An aspartate on a strand of the target, a charged group among leucines and tyrosines, is the most distinctive residue of this binding site. The target is endoribonuclease YbeY from an unclassified Gemmatimonadota bacterium, and its partner is a helical minibinder of 87 residues.

Target sequence: MRPGTRRARQARADELMRVAKRVLAWERAPARSHVDITLLPAAAMRRANRRATGRRGLTDVIAYTLPQPDGQLLGDVYICPDAAAEAARNGTGLREELVRLAVHGTLHVLGYDHPAGTGRTRSRMWQLQERYVKRLLR

Starting binder: SLYDEIFEDIYKLFLDIFGGKLDEKQVLEEMKKIKKKVDALKDPKQRAIAQKLLEKFVESYLAFRVLLGLDKGGALSEEEFKREVFN

Structure prediction before any mutation:
């Protein structure tokens, strides 16, 4: 891996961490709440998904939360750019999809959830997600 | 208080781990120090809460290792790591 490629990936991750910080602020998370975002290749995400769920499939985002007694949240969000690129083909750019995944993962850290399948896009979490994505892309 | 110290220790260690500042030996030593503080808590309710939080933190670290491929080579197995922290 050439140094420039690693630096570009880190700059993208830093941008997405700023996205997460904005979502935490909008949701009024305690001031010391923090979300780390890491971009990983498909192979790493498949391994992580298998560890987390026992399933072999690729997923685009995984979120872990470590709640503190005072309500402060520490989160880890892992995003697969390859999976995001695949989802983006239908009229959105890769950057927009990565922003969406950062918002989505941060909302999971905050304790939001959604049904699997057809009810997902009607959920409160999805509605908040899309509102925040719209604000962030202006 | 010792209870508050434990949460501050976890907060700082979280940032150091996920900021890439520590190797696994350092992570293990810090988690063992936190476990000693948990065991020293006199209030059983506080001890149970802190114990559960440390358990979740260890799981987060172990998942982090898998994601970054750091669970290979000379790294302790998940069971060995948990045993070292929790006895």
């Amino acid at each position: 891996m050439r140094p420039g490629t690693r630096r570009a990936r880190q700059a993208r991750a830093d941008e997405l961490m700023r996205v997460a910080k904005r979502v935490l602020a909008w949701e009024r998370a305690p001031a010391r709440s923090h979300v780390d975002i890491t971009l990983l290749p498909a192979a790493a995400m498949r391994r992580a998904n298998r560890r987390a769920t026992g399933r072999r499939g690729l997923t685009d985002v995984i979120a872990y939360t470590l709640p503190q007694p005072d309500g402060q949240l520490l989160g880890d969000v892992y995003i697969c750019p390859d999976a995001a690129a695949e989802a983006a083909r239908n009229g959105t750019g890769l950057r927009e999809e990565l922003v969406r995944l950062a918002v989505h993962g941060t909302l999971h850290v905050l304790g939001y959830d959604h049904p699997a399948g057809t009810g997902r896009t009607r959920s409160r979490m999805w509605q908040l997600q899309e509102r925040y994505v719209k604000r962030l892309l202006r | 208080s010792l209870y508050d110290e434990i949460f501050e220790d976890i907060y700082k260690l979280f940032l150091d781990i996920f900021g890439g500042k520590l190797d696994e030996k350092q992570v293990l030593e810090e988690m063992k120090k936190i476990k000693k503080k948990v065991d020293a808590l006199k209030d059983p309710k506080q001890r149970a809460i802190a114990q559960k939080l440390l358990e979740k933190f260890v799981e987060s670290y172990l998942a982090f290792r898998v994601l970054l491929g750091l669970d290979k080579g000379g790294a302790l197995s998940e069971e060995e790591f948990k045993r070292e922290v929790f006895n």

That aspartate is target D76. The binder's helix 1 runs past it toward target R32 and P69, while helix 3 covers target L66, Y64 and Y78 and reaches the target helix bearing R47 and R51. Structures and outcomes alike are computed here, so a prediction, rather than an assay, decides each verdict. Every step mutates the running best, initially the starting binder, and is compared with it.

## Step 1: F18V

In the F18V variant, the predicted interaction with the target is preserved. On helix 1, F18 rests against target D36 and D76, whereas the shorter valine reaches only D36. The ring's contact with D76 therefore seems to contribute little. The starting binder remains the running best.

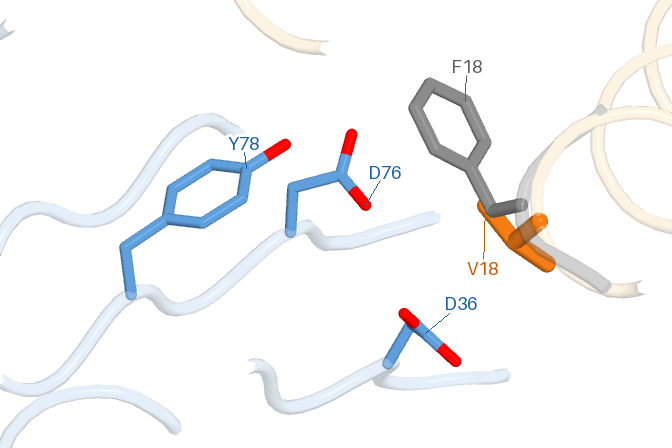
F18V beside target D36, D76 and Y78, with the old side chain gray, the new one orange and target residues blue. In every panel, a dashed line is a polar contact in that particular model; the text follows the consensus of the predictions, so the two can differ.

## Step 2: F14Y and F18L

With F14Y and F18L, predicted binding weakens. Before the change, these helix 1 phenylalanines cover target L74, G75 and D76 (F14) and target D36 and D76 (F18). The variant cannot be placed reliably, so contacts do not explain the loss or say which mutation causes it. Neither is kept.

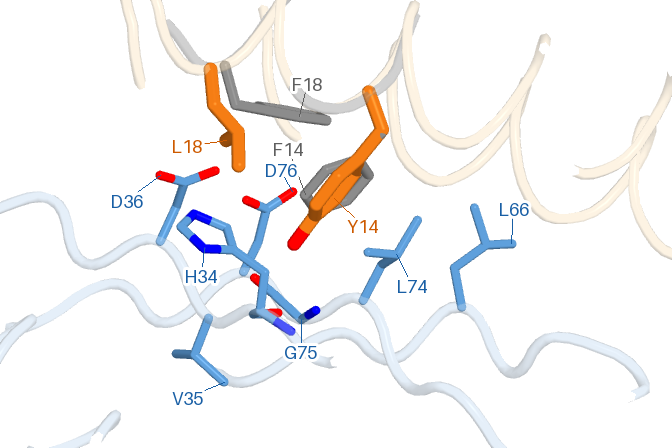
F14Y and F18L, laid onto the earlier design's pose, near target D36, L74, G75 and D76.

## Step 3: S60I

S60I appears to improve modelled binding greatly. The serine, on helix 3, makes no lasting contact with the target, but isoleucine lies against target Y64 and L66. It probably fills space that serine leaves empty, with a nonpolar surface suited to both neighbours. S60I is carried forward.

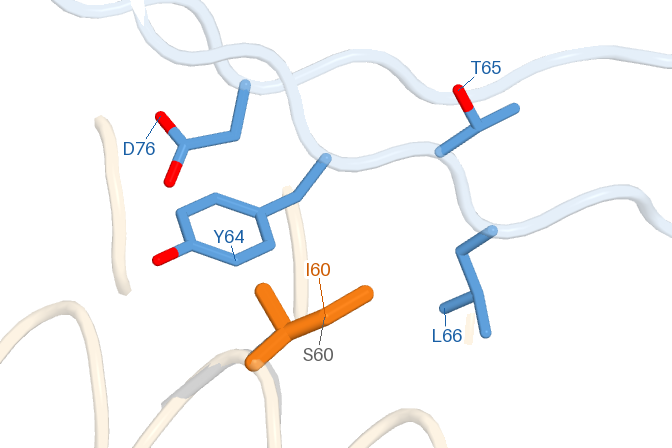
S60I beside target Y64, T65, L66 and D76.

## Step 4: I60F

The binder is altered by I60F, and its predicted grip on the target is thereby loosened sharply. Where isoleucine fits against target Y64 and L66, phenylalanine leaves the complex with no dependable arrangement. Both are hydrophobic, so the likely problem is a ring too large or rigid for the space. I60 stays.

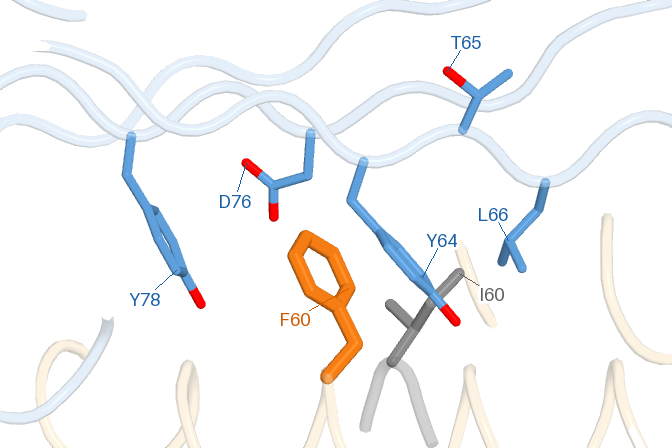
I60F beside target Y64, L66, D76 and Y78.

## Step 5: L53I

Let's talk about L53I. It is predicted to help binding. Either side chain at this helix 3 position touches target L66. Elsewhere, binder Y3 gains contact with target P69, and binder V66 loses contact with target R47. Branching closer to the backbone may seat the helices a little differently, though the contacts give no clear cause. L53I joins the running best.

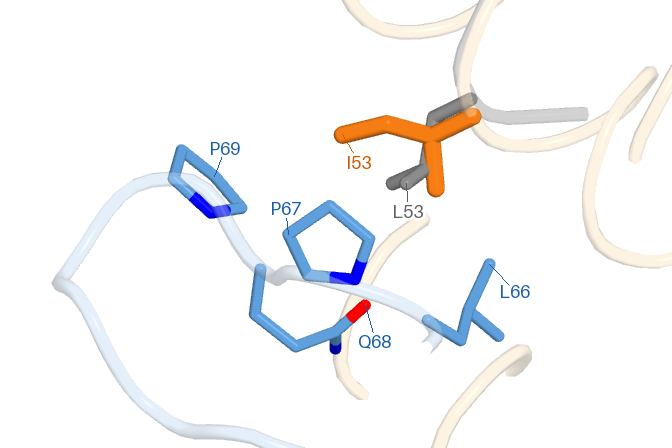
L53I beside target L66, P67, Q68 and P69.

## Step 6: E78L

E78L leaves predicted binding essentially unchanged. Binder E78, on helix 4, forms a salt bridge with target R51, which leucine only grazes. The bridge from binder E59 to the same arginine also disappears. These charge pairs seem dispensable, perhaps because water competes well for exposed charges. The mutation is not kept.

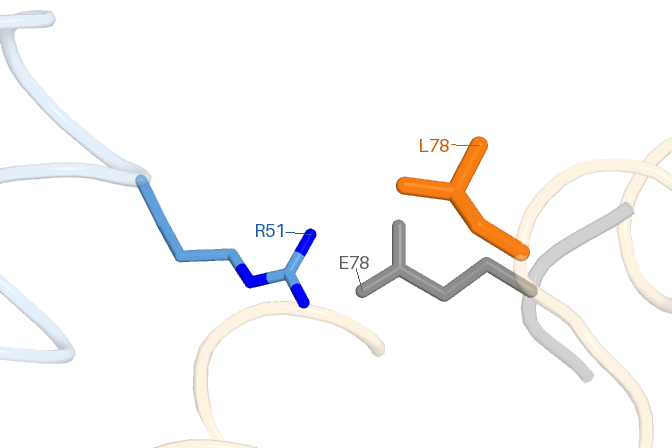
E78L beside target R51.

## Step 7: F18W and I60N

In the variant with F18W and I60N, the computed interaction is preserved. W18 keeps the contacts with target D36 and D76 and adds hydrogen bonds to target D76 and Y78. N60 still touches target Y64, but trades target L66 for a hydrogen bond to the backbone of target T65. Binder Y11 loses its bond to the backbone of target R32.

Asparagine, nearer isoleucine in size than serine is, may be an adequate substitute, or a gain at one position may mask a loss at the other. Neither mutation is carried forward.

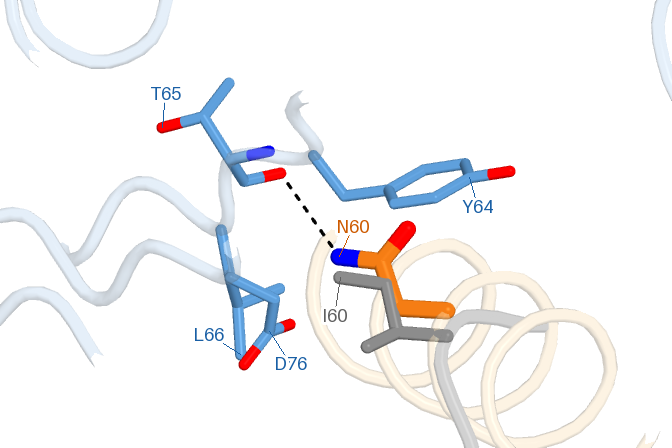
I60N beside target Y64, T65, L66 and D76.

## Step 8: I53Q and E78W

With I53Q and E78W, predicted binding weakens severely. Q53 still meets target L66 and adds hydrogen bonds to target Q68 and the backbone of target P67. W78 has no stable contact, both salt bridges to target R51 vanish, and binder Y3 leaves target P69.

Losing those bridges is tolerated in step 6, which casts suspicion on glutamine: its new bonds may not repay the cost of shedding water. The bulky tryptophan could also be responsible. Both are discarded.

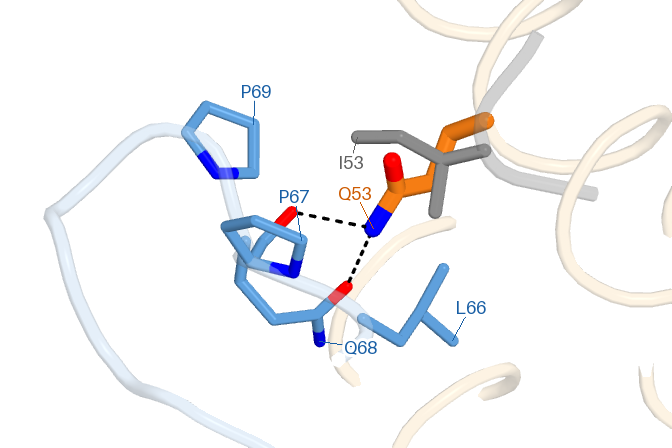
I53Q beside target L66, P67, Q68 and P69.

## Step 9: F14L

F14L appears to impair modelled binding greatly. In the running best, F14 lies over target L74 and G75, while the leucine variant finds no convincing placement. Glycine has no side chain and leaves room for a broad, flat ring, a space that leucine plausibly fills poorly. F14 is retained.

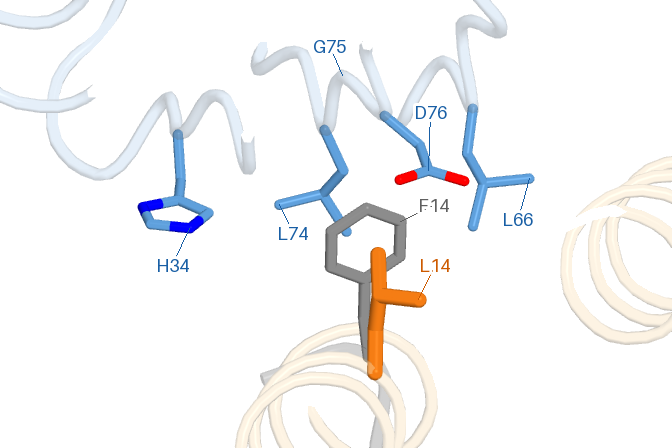
F14L, laid onto the earlier design's pose, near target L74, G75 and D76.

## Step 10: F18Q and E78M

The binder is altered by F18Q and E78M, and its predicted grip stays about as it was. Q18 keeps the contacts with target D36 and D76 and hydrogen-bonds to the latter. M78 only brushes target R51, which loses both salt bridges. The result agrees with the tolerance seen at these positions in steps 1 and 6, and the running best is unchanged.

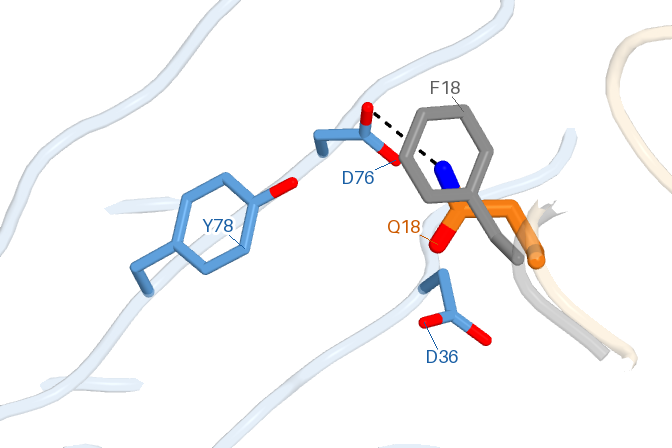
F18Q beside target D36, D76 and Y78.

## Step 11: F64R

Let's talk about F64R. It is expected to help binding. In the running best, F64 on helix 3 hardly reaches target Y78, whereas arginine forms a hydrogen bond to it. Binder V66 also regains contact with target R47. A long, flexible donor probably suits the tyrosine hydroxyl better than a nonpolar ring does, and nearby target D76 may favor the positive charge. F64R is carried forward.

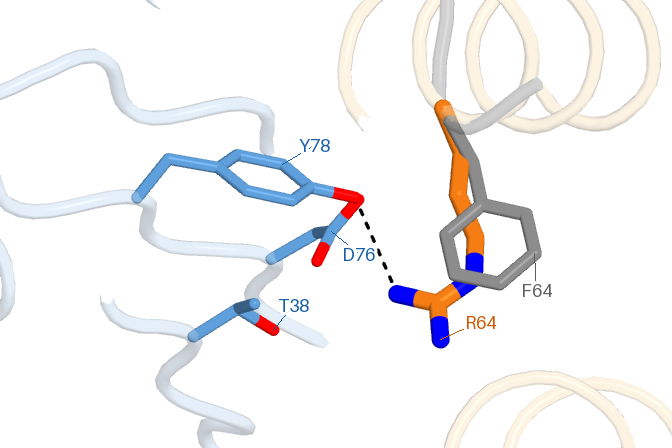
F64R beside target T38, D76 and Y78.

## Step 12: F7M and L15F

F7M and L15F together leave computed binding about the same. On helix 1, M7 packs less against target Q68 than F7 does, but keeps the backbone hydrogen bond to it and the contact with target P69. F15 touches target H34, as leucine does, and also target L74. Meanwhile, binder Y3 loses target P69 and binder F14 loses target G75. Gains and losses may cancel, and neither mutation is kept.

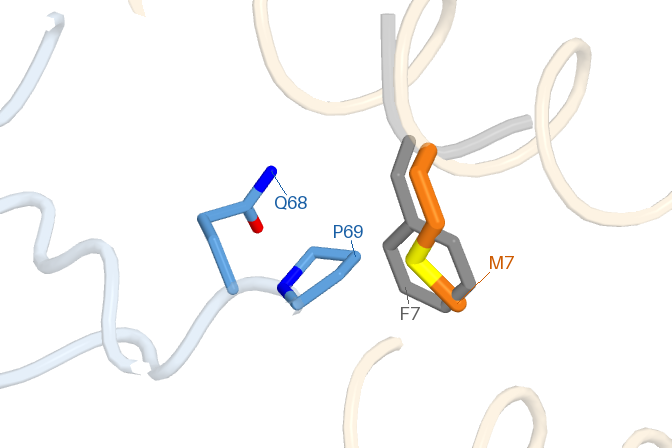
F7M beside target Q68 and P69.

## Step 13: L67K

In the L67K variant, the predicted interaction is weakened. Binder L67, on helix 3, sits among target L40, A48 and Y78. Lysine keeps those neighbours and adds packing and a hydrogen bond with target Y64. The likely cost is placing a charge in largely nonpolar surroundings, which extra contacts need not repay. L67K is set aside.

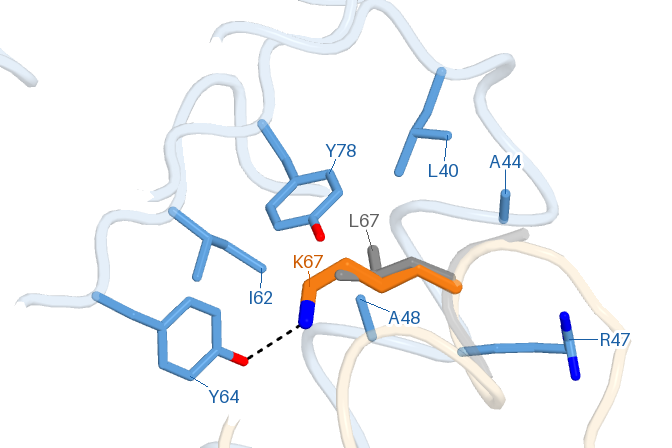
L67K among target L40, A48, Y64 and Y78.

## Step 14: F14W and L67A

With F14W and L67A, predicted binding improves. W14 covers target L74 and G75 as phenylalanine does, extends to target L66 and D76, and hydrogen-bonds to target D36. A67 keeps target L40 and Y78 but loses target A48. Nearby, binder R64 gains a hydrogen bond to target T38 and settles against target Y78, while binder A63 reaches target R51.

Tryptophan's broad ring and NH group seem well matched to this mixed surface, and alanine may let helix 3 sit closer. Neither mutation is tested alone, so the credit belongs to the pair, and both enter the running best.

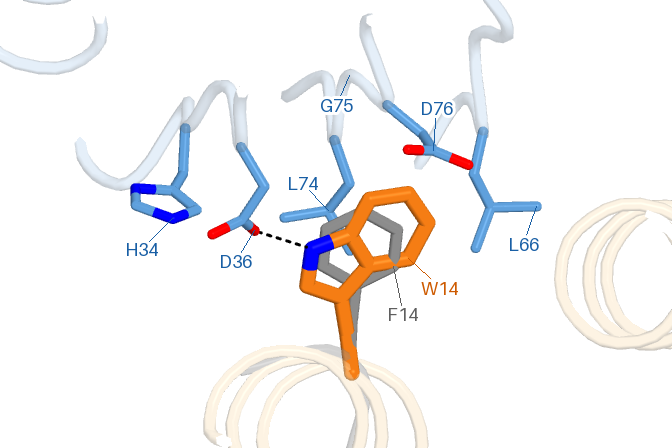
F14W among target D36, L66, L74, G75 and D76.

## Step 15: L15M

L15M appears to have no real effect on modelled binding. Leucine on helix 1 now only skims target H34, and methionine makes fuller contact, while binder Y3 slips off target P69. Closer packing on this histidine seems to offer little net benefit, so L15 stays.

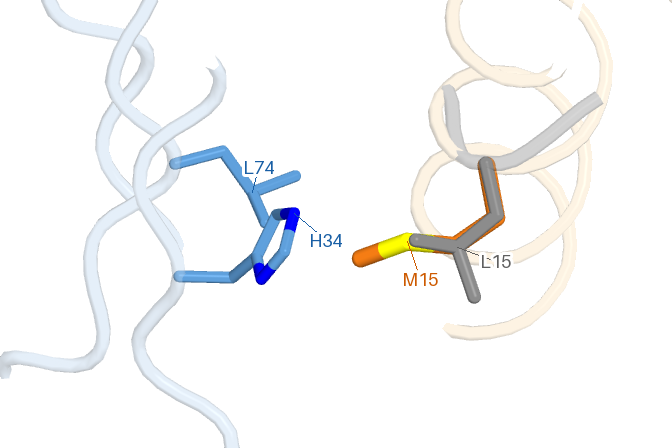
L15M beside target H34 and L74.

## Step 16: E8Q and V66F

The binder is altered by E8Q and V66F, and its computed grip is kept much as it was. On helix 1, Q8 gives up the glutamate's salt bridge with target R32. On helix 3, F66 lies against target R47 and R51, as valine does, but lacks the backbone hydrogen bond to R47. Binder A63 and A67 also lose contacts. The larger ring may compensate, but the contacts do not establish why these losses cost so little. Neither mutation is kept.

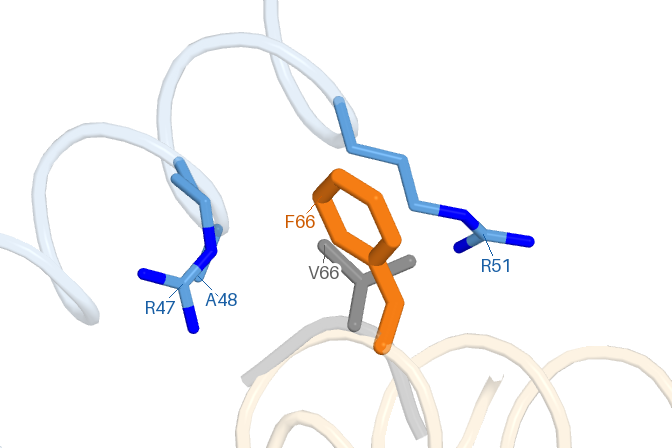
V66F beside target R47, A48 and R51.

## Step 17: L68F

L68F leaves predicted binding about unchanged. On helix 3, L68 is barely within reach of target T38, L40 and R47. Phenylalanine presses against T38, but binder R64 loses its hydrogen bonds to target T38 and Y78 and its packing on that tyrosine. The two binder side chains may compete for the same patch. L68F is not carried forward.

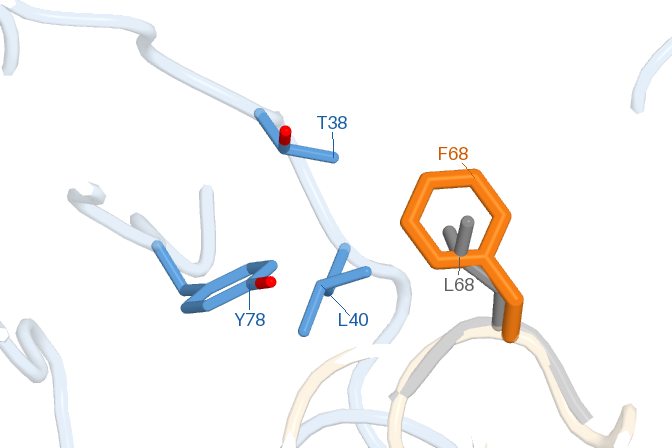
L68F beside target T38, L40 and Y78.

## The overall best and what the target favors

The overall best is the design from step 14, carrying F14W, L53I, S60I, F64R and L67A. It is predicted to bind far better than the start, and its interface is modelled with confidence.

Final binder: SLYDEIFEDIYKLWLDIFGGKLDEKQVLEEMKKIKKKVDALKDPKQRAIAQKILEKFVEIYLARRVALGLDKGGALSEEEFKREVFN

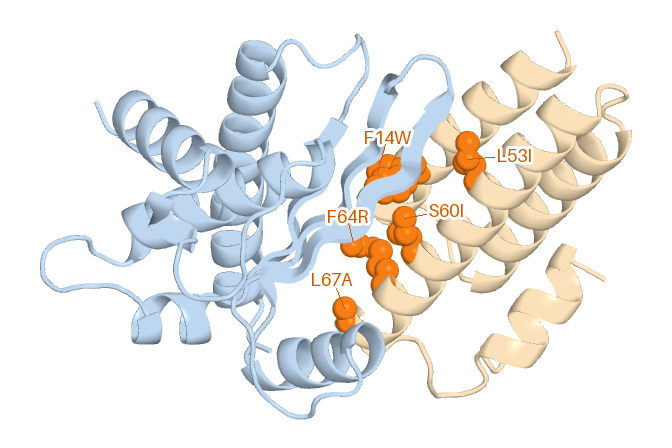
The whole final complex, with the target pale blue, the binder pale orange and side chains that differ from the start as orange spheres.

The predictions favor a binder that packs closely on the target's strands through positions 14, 53 and 60. At binder position 14, they favor phenylalanine or tryptophan over target L74 and G75, with tryptophan, which also bonds to target D36, ranking best in combination with A67. Isoleucine suits binder positions 53 and 60, both against target L66. At binder position 64, arginine supplies hydrogen bonds to target T38 and Y78, and at position 67 a nonpolar side chain suits the patch around target L40.

Binder positions 7, 8, 15, 18, 66, 68 and 78 accept at least some substitutions with little predicted change, and the salt bridges to target R32 and R51 appear optional. The predictions argue against leucine at binder position 14, serine or phenylalanine at 60 and lysine at 67, as well as F14Y with F18L and I53Q with E78W. They favor getting the size and shape of the central side chains to fit first, then adding hydrogen bonds where the target offers a polar partner and the packing can be preserved.